# Antibody Fv designs against a TusA family sulfurtransferase

The target is a sulfurtransferase TusA family protein from Nitrospirota.

Target sequence: MGNDMKVDKTLDIKGLSAQRLKEVTQEILNMMAKGQILRVIADNAETDMAISMVCEHLGCRLLSMEQDGGVVCLTIMK

Starting Fv: VH: EVKLLESGGGLVKPGGSLKLSCTASGITLSDYWMSWVRQIPEKRLEWVASINSDGNIYYPDSVAGRFTISRDNVRNILYLQMSSLRSEDTALYYCARDTTLDYWGQGTLVTVSS VL: DIVMTQAAFSNPVTLGTSASISCRSTKSSLFPYLVPQVYWYLQKPGQSPQLLIYQTTVRFSGVPNRFSSSGSGTDFTLRISRVEAEDVGVYYCAQDDLNTLTFGGGTKLEIK

Co-folded model of the target and the binder:
């Protein structure tokens, strides 16, 4: 990993549908403490839209989004 | 330099109470996830309390209802109030910084004995 | 409930050779799709624990690159290449899950 930001939880949700990755991401964010950092690894084409919607609904901050090939890595602050 | 210094340990009878302090320098405690971790006399480490930057508090079942973590943001001191103490609470108590526990104090010894 | 298991002793090692310390958890995570986050600490004789590895594989600042860590699921390994006298102590693994932290029992590294 080229980023040295400390990450409290990492989700690997490659292979999930847009709806399912929203559900799983929302569920883990609801269990996390405010200020904790979640990294999400996904490969769905709609990941950025899906995760942005979750962050807006929960009031979480999307800190970054990186793409490398078909994989999207997102960093979210609860 | 980050420095954490625990104090307040001592000998206490079962059922008694004790308040531990962790004085910090080189950091502002309210910016960090802070934890108390104890080391049982033989070598085992056990997490016992955490408080995050927002003031959310976490305990394992083993101490829930008996221990209270808190902090004084003005004095930059982390506390552990222990009550209903038992012999199995005998340990060296450390405070540690961050979710990674990247800096630890030297510990303060609590002995619970009749 | 996670239990982290370590052998209490490594085989004594000769200075300059490699050592491996194993850690096994009873579960990788209580939540589906979470990637396990494992930490390694060293407690040298008479000292407080010090962080070596976080996020399963990332060396903490100032930790020499002769320390490395790997593993996934429930099995994790810390490797120490070219063991030095200053590496003597007890090595603890720990796993974070849902805002709880569980330590292994520690593995003592001895020089022969």
């Amino acid at each position: 990993m080229g980023n040295d930001m400390k990450v409290d939880k990492t989700l690997d949700i490659k292979g999930l549908s847009a709806q399912r990755l929203k559900e799983v991401t929302q569920e883990i964010l609801n269990m996390m403490a405010k200020g904790q950092i979640l990294r999400v690894i996904a490969d769905n084409a709609e990941t950025d839209m899906a995760i942005s919607m979750v962050c807006e609904h929960l009031g979480c901050r999307l800190l970054s989004m990186e793409q490398d090939g078909g994989v999207v890595c997102l960093t979210i602050m609860k | 330099e980050v420095k954490l210094l625990e104090s307040g340990g001592g000998l206490v009878k079962p059922g008694g109470s004790l308040k531990l302090s962790c004085t910090a320098s080189g950091i502002t405690l309210s910016d960090y996830w802070m934890s108390w971790v104890r080391q049982i006399p033989e070598k085992r480490l056990e997490w016992v309390a955490s408080i995050n930057s927002d003031g959310n508090i976490y305990y394992p079942d083993s101490v829930a209802g008996r221990f209270t973590i808190s902090r004084d943001n003005v004095r930059n001191i982390l506390y552990l109030q222990m009550s209903s103490l038992r012999s199995e609470d005998t340990a060296l108590y450390y405070c540690a910084r961050d979710t990674t526990l990247d800096y630890w104090g030297q510990g303060t010894l609590v002995t619970v004995s009749s | 409930d996670i239990v982290m298991t370590q052998a209490a002793f490594s085989n004594p090692v000769t200075l300059g050779t490699s050592a491996s310390i194993s850690c096994r958890s009873t579960k990788s995570s209580l939540f589906p799709y979470l990637v396990p986050q494992v930490y390694w600490y060293l407690q040298k004789p008479g000292q407080s624990p010090q962080l070596l590895i976080y996020q399963t594989t990332v060396r903490f600042s100032g930790v020499p690159n002769r320390f490395s860590s790997s593993g996934s699921g429930t099995d994790f390994t810390l490797r120490i290449s070219r063991v030095e006298a200053e590496d003597v102590g007890v090595y603890y693994c720990a796993q974070d899950d849902l805002n709880t932290l569980t330590f292994g029992g520690g593995t003592k590294l001895e020089i022969k």

Every structure and effect described here rests on a computational prediction of the interface, not on measurement.

## CDR-L1 and the target helix

The first design makes the swaps L:F31Y and L:Y33L in the starting Fv (H: and L: mark the antibody chains, target residues have no prefix, and each chain is numbered sequentially). L:F31 lies against L11, V24, E27, I28 and M31, while L:Y33 pairs its backbone with that of D12 and touches I13, L16 and V24. The design ranks far worse. It cannot be placed reliably on the target, so no contacts explain the loss.

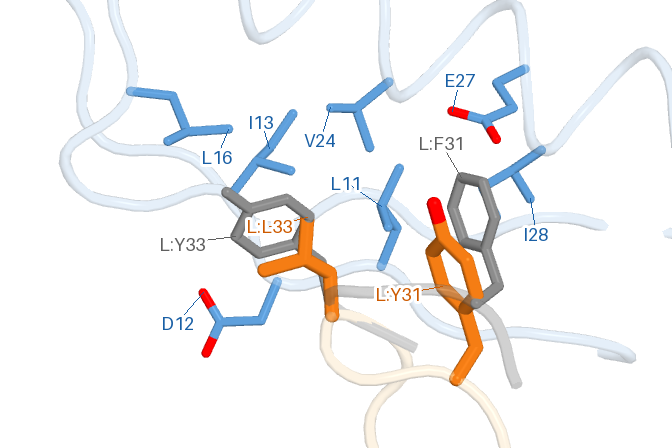
L:Y33L and L:F31Y near L11, I13, V24 and I28, with old side chains gray, new ones orange and target residues blue. Here and below, any dashes link polar atoms that lie close in one sampled model; the text follows the consensus of the predictions, so the two can differ.

L:F31Y is next paired with L:V58K, at a CDR-L2 position without stable target contact. This design ranks better and becomes the template, the running best on which later swaps are made. L:Y31 hydrogen-bonds to E27 and rests against E27 and I28, while L:K58 stays unengaged. The added hydroxyl may help, although neither swap is isolated. The result also points to L:Y33L as the earlier liability.

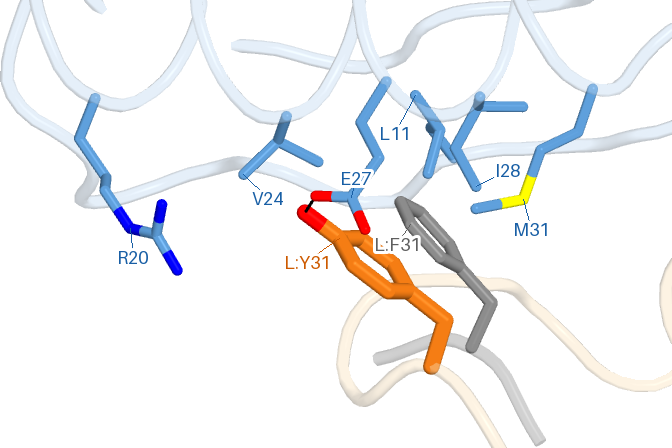
L:F31Y beside target V24, E27, I28 and M31.

## The heavy-chain edge and the CDR3 loops

H:W33S and H:N56S shrink two peripheral residues: the tryptophan grazes A33 and Q36, and the asparagine grazes A33. Predicted affinity rises, and both swaps enter the template. H:S33 has no lasting contact, and H:S56 still only brushes A33. Elsewhere, H:D54 settles against A33 and L:L98 against K9, while L:Y31 leaves E27 and I28. Less bulk may let the Fv sit differently.

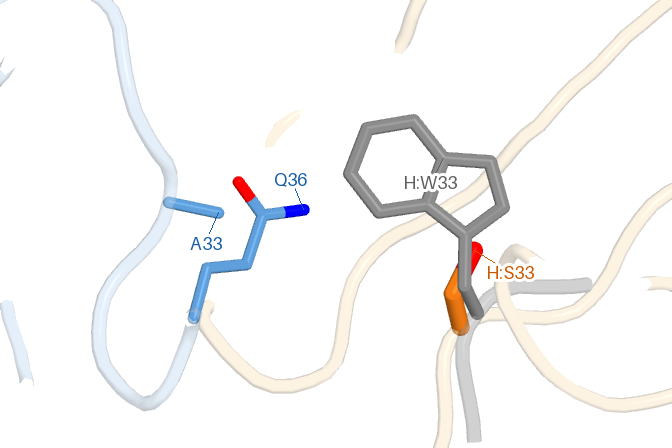
H:W33S near target A33 and Q36.

H:D98E lengthens an aspartate salt-bridged to K6, and L:N99M replaces an asparagine hydrogen-bonded to the M31 backbone. The pair scores far below the template. H:E98 loses the bridge despite keeping its charge, L:M99 only skims M31, and L:Q37 loses its bond to the V7 backbone. These polar contacts probably need precise geometry, though either swap could dominate.

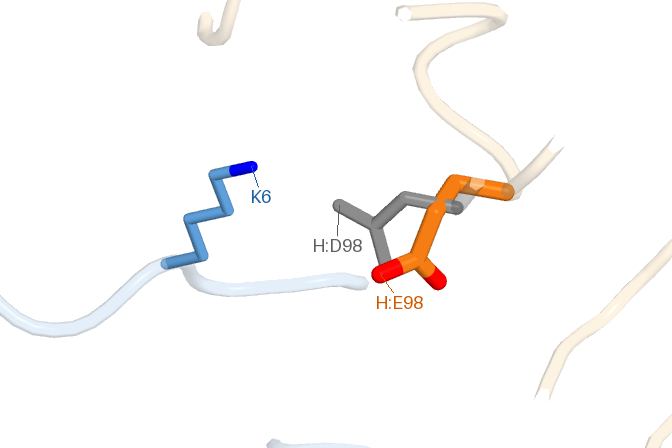
H:D98E with target K6.

## CDR-L1 around I13 and L16

L:Y33D puts a carboxylate where tyrosine meets I13, L16 and V24, and L:Q37K replaces a glutamine bonded to the backbone of V7 and D8. The predicted effect is strongly negative. No dependable binding arrangement emerges, but a charge on a hydrophobic patch and the loss of the glutamine's bonds are both plausible costs.

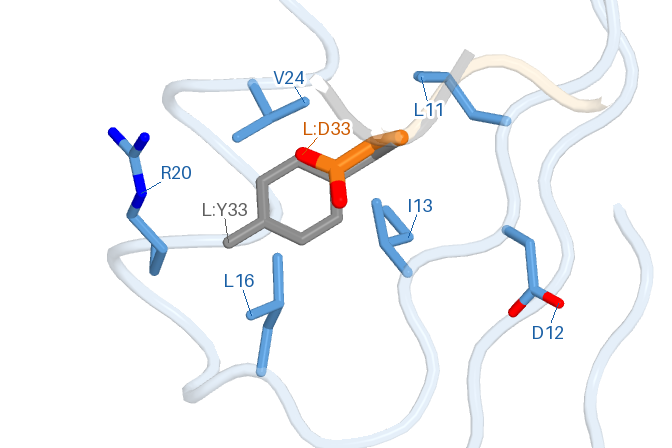
L:Y33D among target D12, I13, L16 and V24.

L:Y33V offers the same patch a small hydrophobic residue, alongside H:M34T at a position that does not engage the target. Predicted affinity falls steeply. L:V33 keeps the backbone bond to D12 and touches L11 and I13, but misses L16 and V24. Together with the leucine design, this suggests that hydrophobicity cannot substitute for a ring, although H:M34T may contribute.

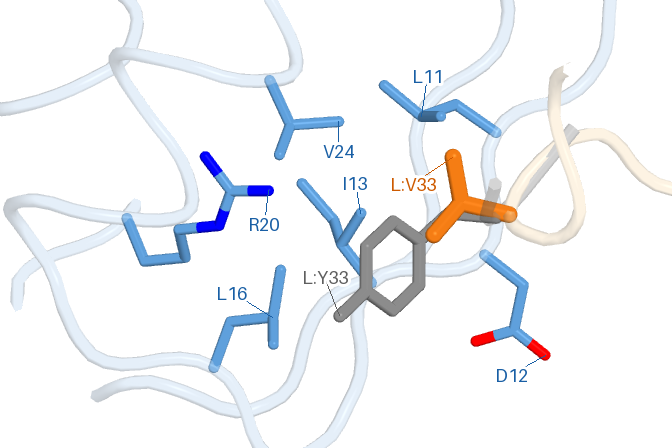
L:Y33V with target L11, I13, L16 and V24.

## CDR-L3 between K9 and M31

L:N99Y alone replaces the asparagine that bonds to the M31 backbone. The design ranks worse. Tyrosine leans on M31 without that bond, and L:Q37 trades its bond to D8 for one to T10. Although L:Y31 regains E27 and I28, packing at L:99 seems a poor exchange for the small amide's hydrogen bond.

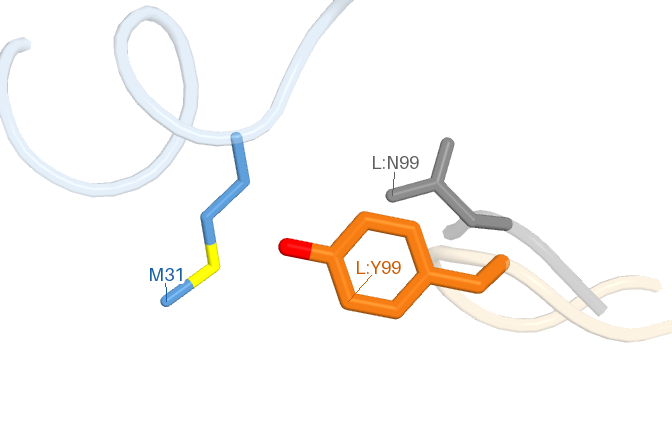
L:N99Y beside target M31.

L:P32A changes a CDR-L1 proline that grazes L11, and L:D96S replaces an aspartate salt-bridged to K9. Together they score below the template. L:A32 still grazes L11, whereas L:S96 has no persistent partner. The cost could come from losing negative charge near K9, from a more flexible CDR-L1, or from both.

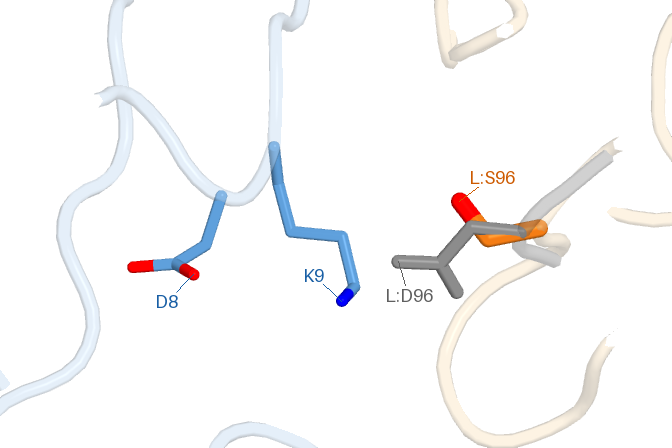
L:D96S near target D8 and K9.

L:L98Y enlarges a leucine that touches K9 and M31 and hydrogen-bonds to K9 through its backbone. Predicted affinity falls sharply. The tyrosine retains only M31, and the L:D96 salt bridge disappears, as do the contacts of L:Y31 with M31 and L:V35 with D12. The bulky, rigid ring probably disturbs its neighbours.

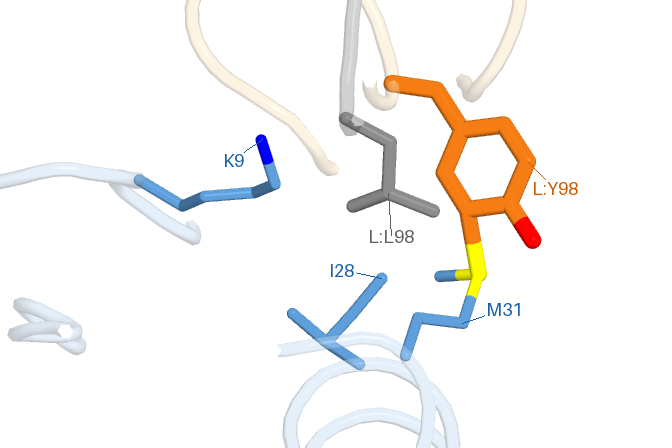
L:L98Y with target K9, I28 and M31.

## CDR-L1 along the target strand

L:V35H alters a valine that pairs backbone to backbone with T10 and lies against T10 and D12. The design ranks far worse. Histidine keeps these contacts and adds a hydrogen bond to D12, so the local picture does not explain the result. L:L98 does lose its backbone bond to K9, which may signal a wider shift.

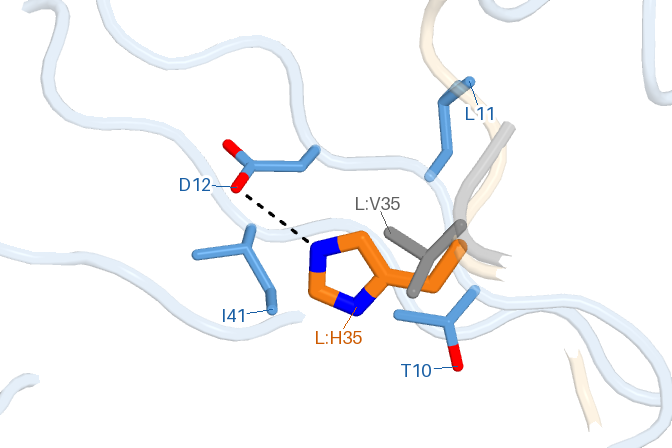
L:V35H with target T10, L11, D12 and I41.

L:L34Y replaces a leucine in only glancing contact with K9, T10, L11 and I28. It scores above the template and is carried forward. L:Y34 lies against K9 and L:L98 now reaches I28, while the contact of H:T100 with K6 and the L:D96 salt bridge are lost. An aromatic face suits lysine's long side chain, and the new packing may outweigh those losses.

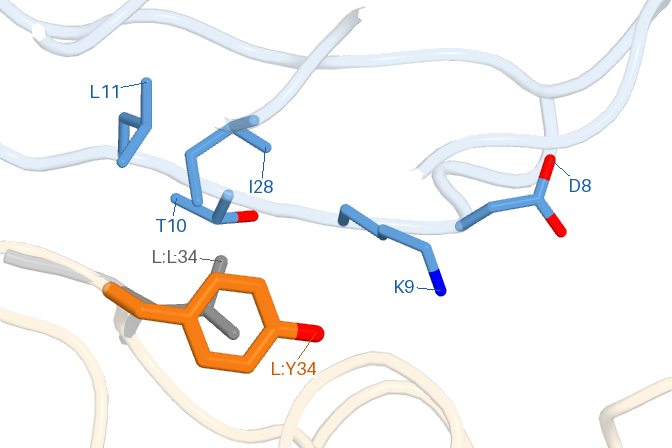
L:L34Y near target K9, T10, L11 and I28.

L:Y34L takes that ring away from K9, while L:F60Y changes a CDR-L2 residue with no regular target contact. The predicted effect is large and negative. Leucine touches L11 and I28 and the L:D96 bridge returns, but L:L98 loses I28. A preference for tyrosine at L:34 fits this, though L:Y60, also unengaged, may add to the loss.

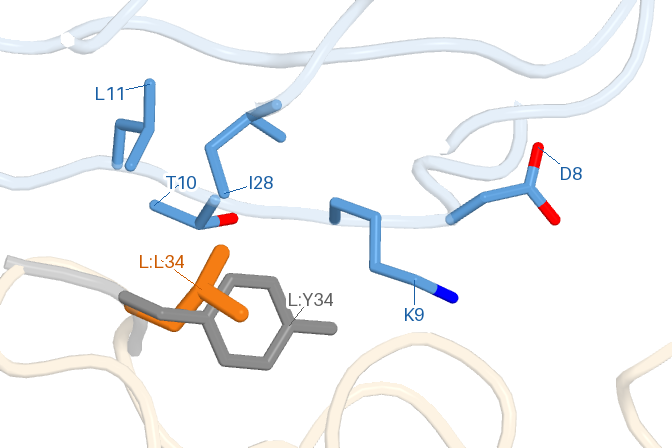
L:Y34L near target K9, L11 and I28.

L:Y33F removes the hydroxyl from the ring covering I13, L16 and V24. Predicted affinity is essentially unchanged, and the template keeps tyrosine. Phenylalanine preserves that packing and the backbone bond to D12, suggesting that the ring is what this patch needs.

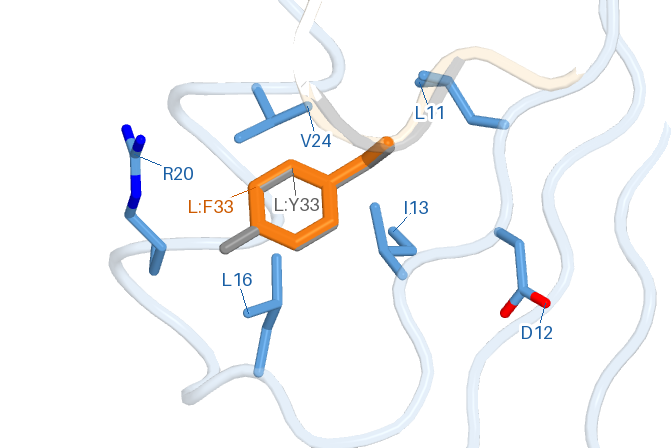
L:Y33F among target D12, I13, L16 and V24.

L:Y34R exchanges the ring lying on K9 for a positively charged side chain. The design scores far below the template. Arginine brings its charge close to that of K9, so repulsion probably compounds the loss of aromatic packing.

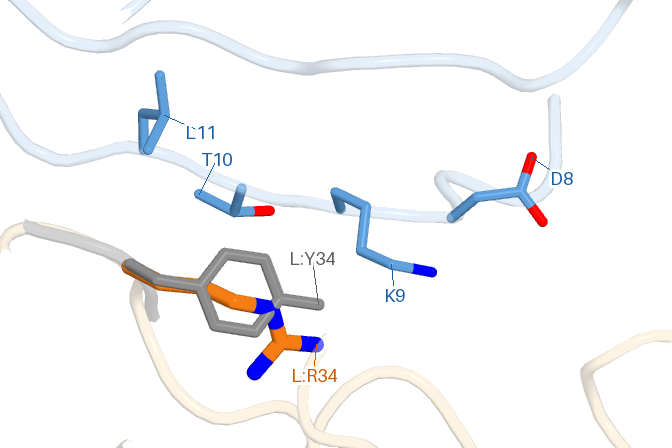
L:Y34R beside target D8, K9, T10 and L11.

## The light chain from V7 to M31

L:Q37L and L:Q55W replace glutamines that both hydrogen-bond to the V7 backbone; L:Q37 also bonds to the D8 backbone, and L:Q55 rests against V7. The design ranks far worse, and its position on the target is uncertain. Lost amide bonds or crowding by tryptophan could be responsible.

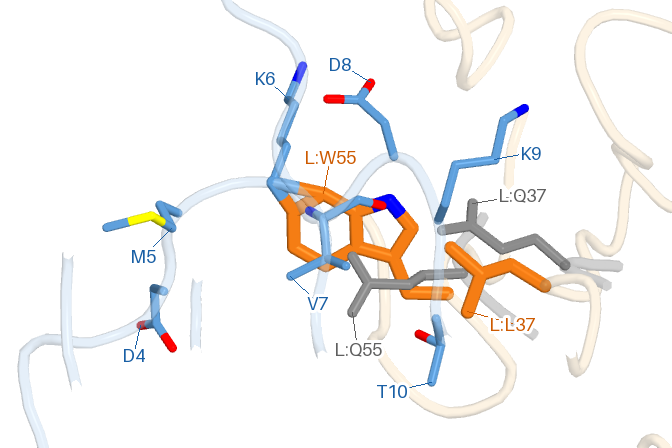
L:Q55W and L:Q37L along target residues D4 to T10.

L:Y31F and L:Y34L restore the starting residues where tyrosines touch M31 and K9, respectively. Predicted affinity falls a long way. L:F31 finds no stable contact, L:L34 touches K9, L11 and I28, and L:L98 again loses I28. The leucine likely accounts for part of the loss, leaving the share of L:Y31F unresolved.

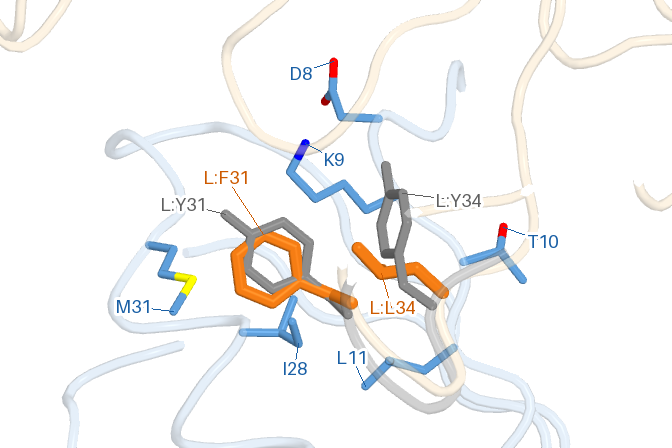
L:Y34L and L:Y31F with target K9, L11, I28 and M31.

## CDR-L3 and CDR-H2 near the helix end

L:L98M puts a flexible side chain where leucine meets K9, I28 and M31. It ranks about level with the template, which retains leucine. Methionine reproduces those contacts and the backbone bond to K9, although H:T99 loses its bond to D8. The site appears to accept either aliphatic shape.

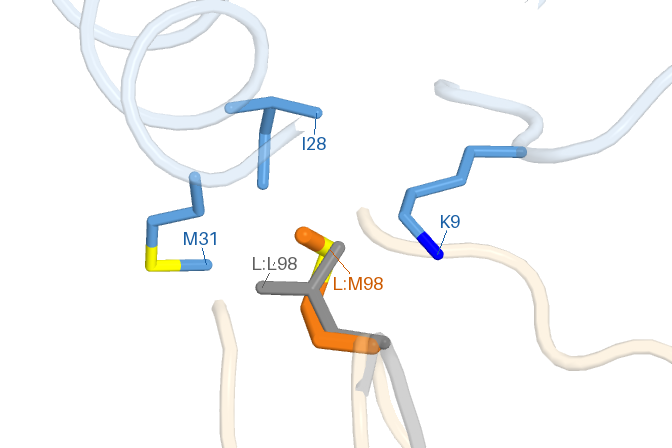
L:L98M between target K9, I28 and M31.

L:L98F brings a ring to the same site, while H:D54W replaces an aspartate that touches A33 and bonds to the K34 backbone. The pair scores far below the template. L:F98 keeps leucine's contacts and adds M32, and H:W54 lies on K34 and G35 without the hydrogen bond. The bonds from H:T99 to D8 and L:N99 to M31 also vanish, so bulk at either position may displace polar contacts.

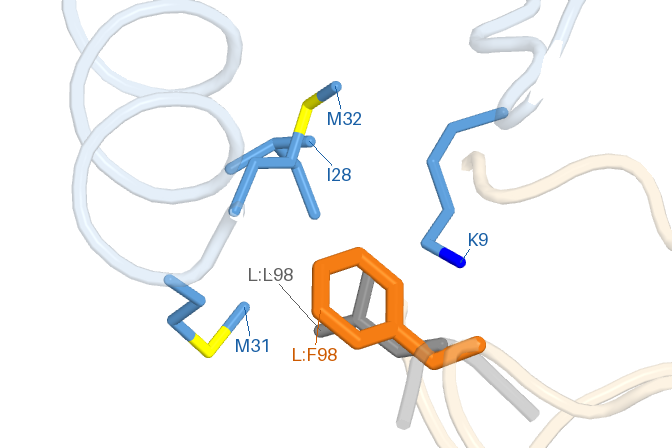
L:L98F with target K9, I28, M31 and M32.

## The interface as a whole

The best design carries H:W33S, H:N56S, L:F31Y, L:L34Y and L:V58K, and ranks far better than the starting Fv.

Its sequence: VH: EVKLLESGGGLVKPGGSLKLSCTASGITLSDYSMSWVRQIPEKRLEWVASINSDGSIYYPDSVAGRFTISRDNVRNILYLQMSSLRSEDTALYYCARDTTLDYWGQGTLVTVSS VL: DIVMTQAAFSNPVTLGTSASISCRSTKSSLYPYYVPQVYWYLQKPGQSPQLLIYQTTKRFSGVPNRFSSSGSGTDFTLRISRVEAEDVGVYYCAQDDLNTLTFGGGTKLEIK

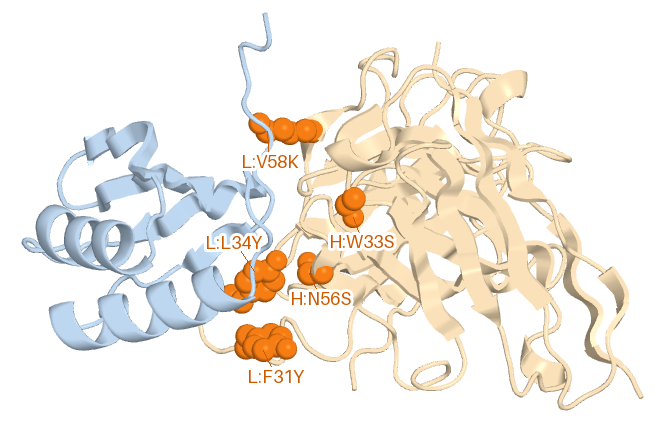
The whole final complex, with the target pale blue, the binder pale orange and side chains that differ from the start as orange spheres.

The predictions favor a CDR-L1 that pairs with the target strand through the backbones of L:33 and L:35. They favor tyrosine or phenylalanine at L:33 over I13, L16 and V24, tyrosine at L:34 against K9, and valine over histidine at L:35. In CDR-L3, leucine or methionine at L:98 fits between K9, I28 and M31, and asparagine at L:99 suits the M31 backbone.

Paired swaps give less direct support to glutamines at L:37 and L:55, aspartates at H:54, H:98 and L:96, tyrosine at L:31 and small residues at H:33 and H:56. The predictions disfavor positive charge beside K9, nonaromatic residues at L:33, rings at L:98, and hydrophobic replacements for side chains that hydrogen-bond to the target backbone.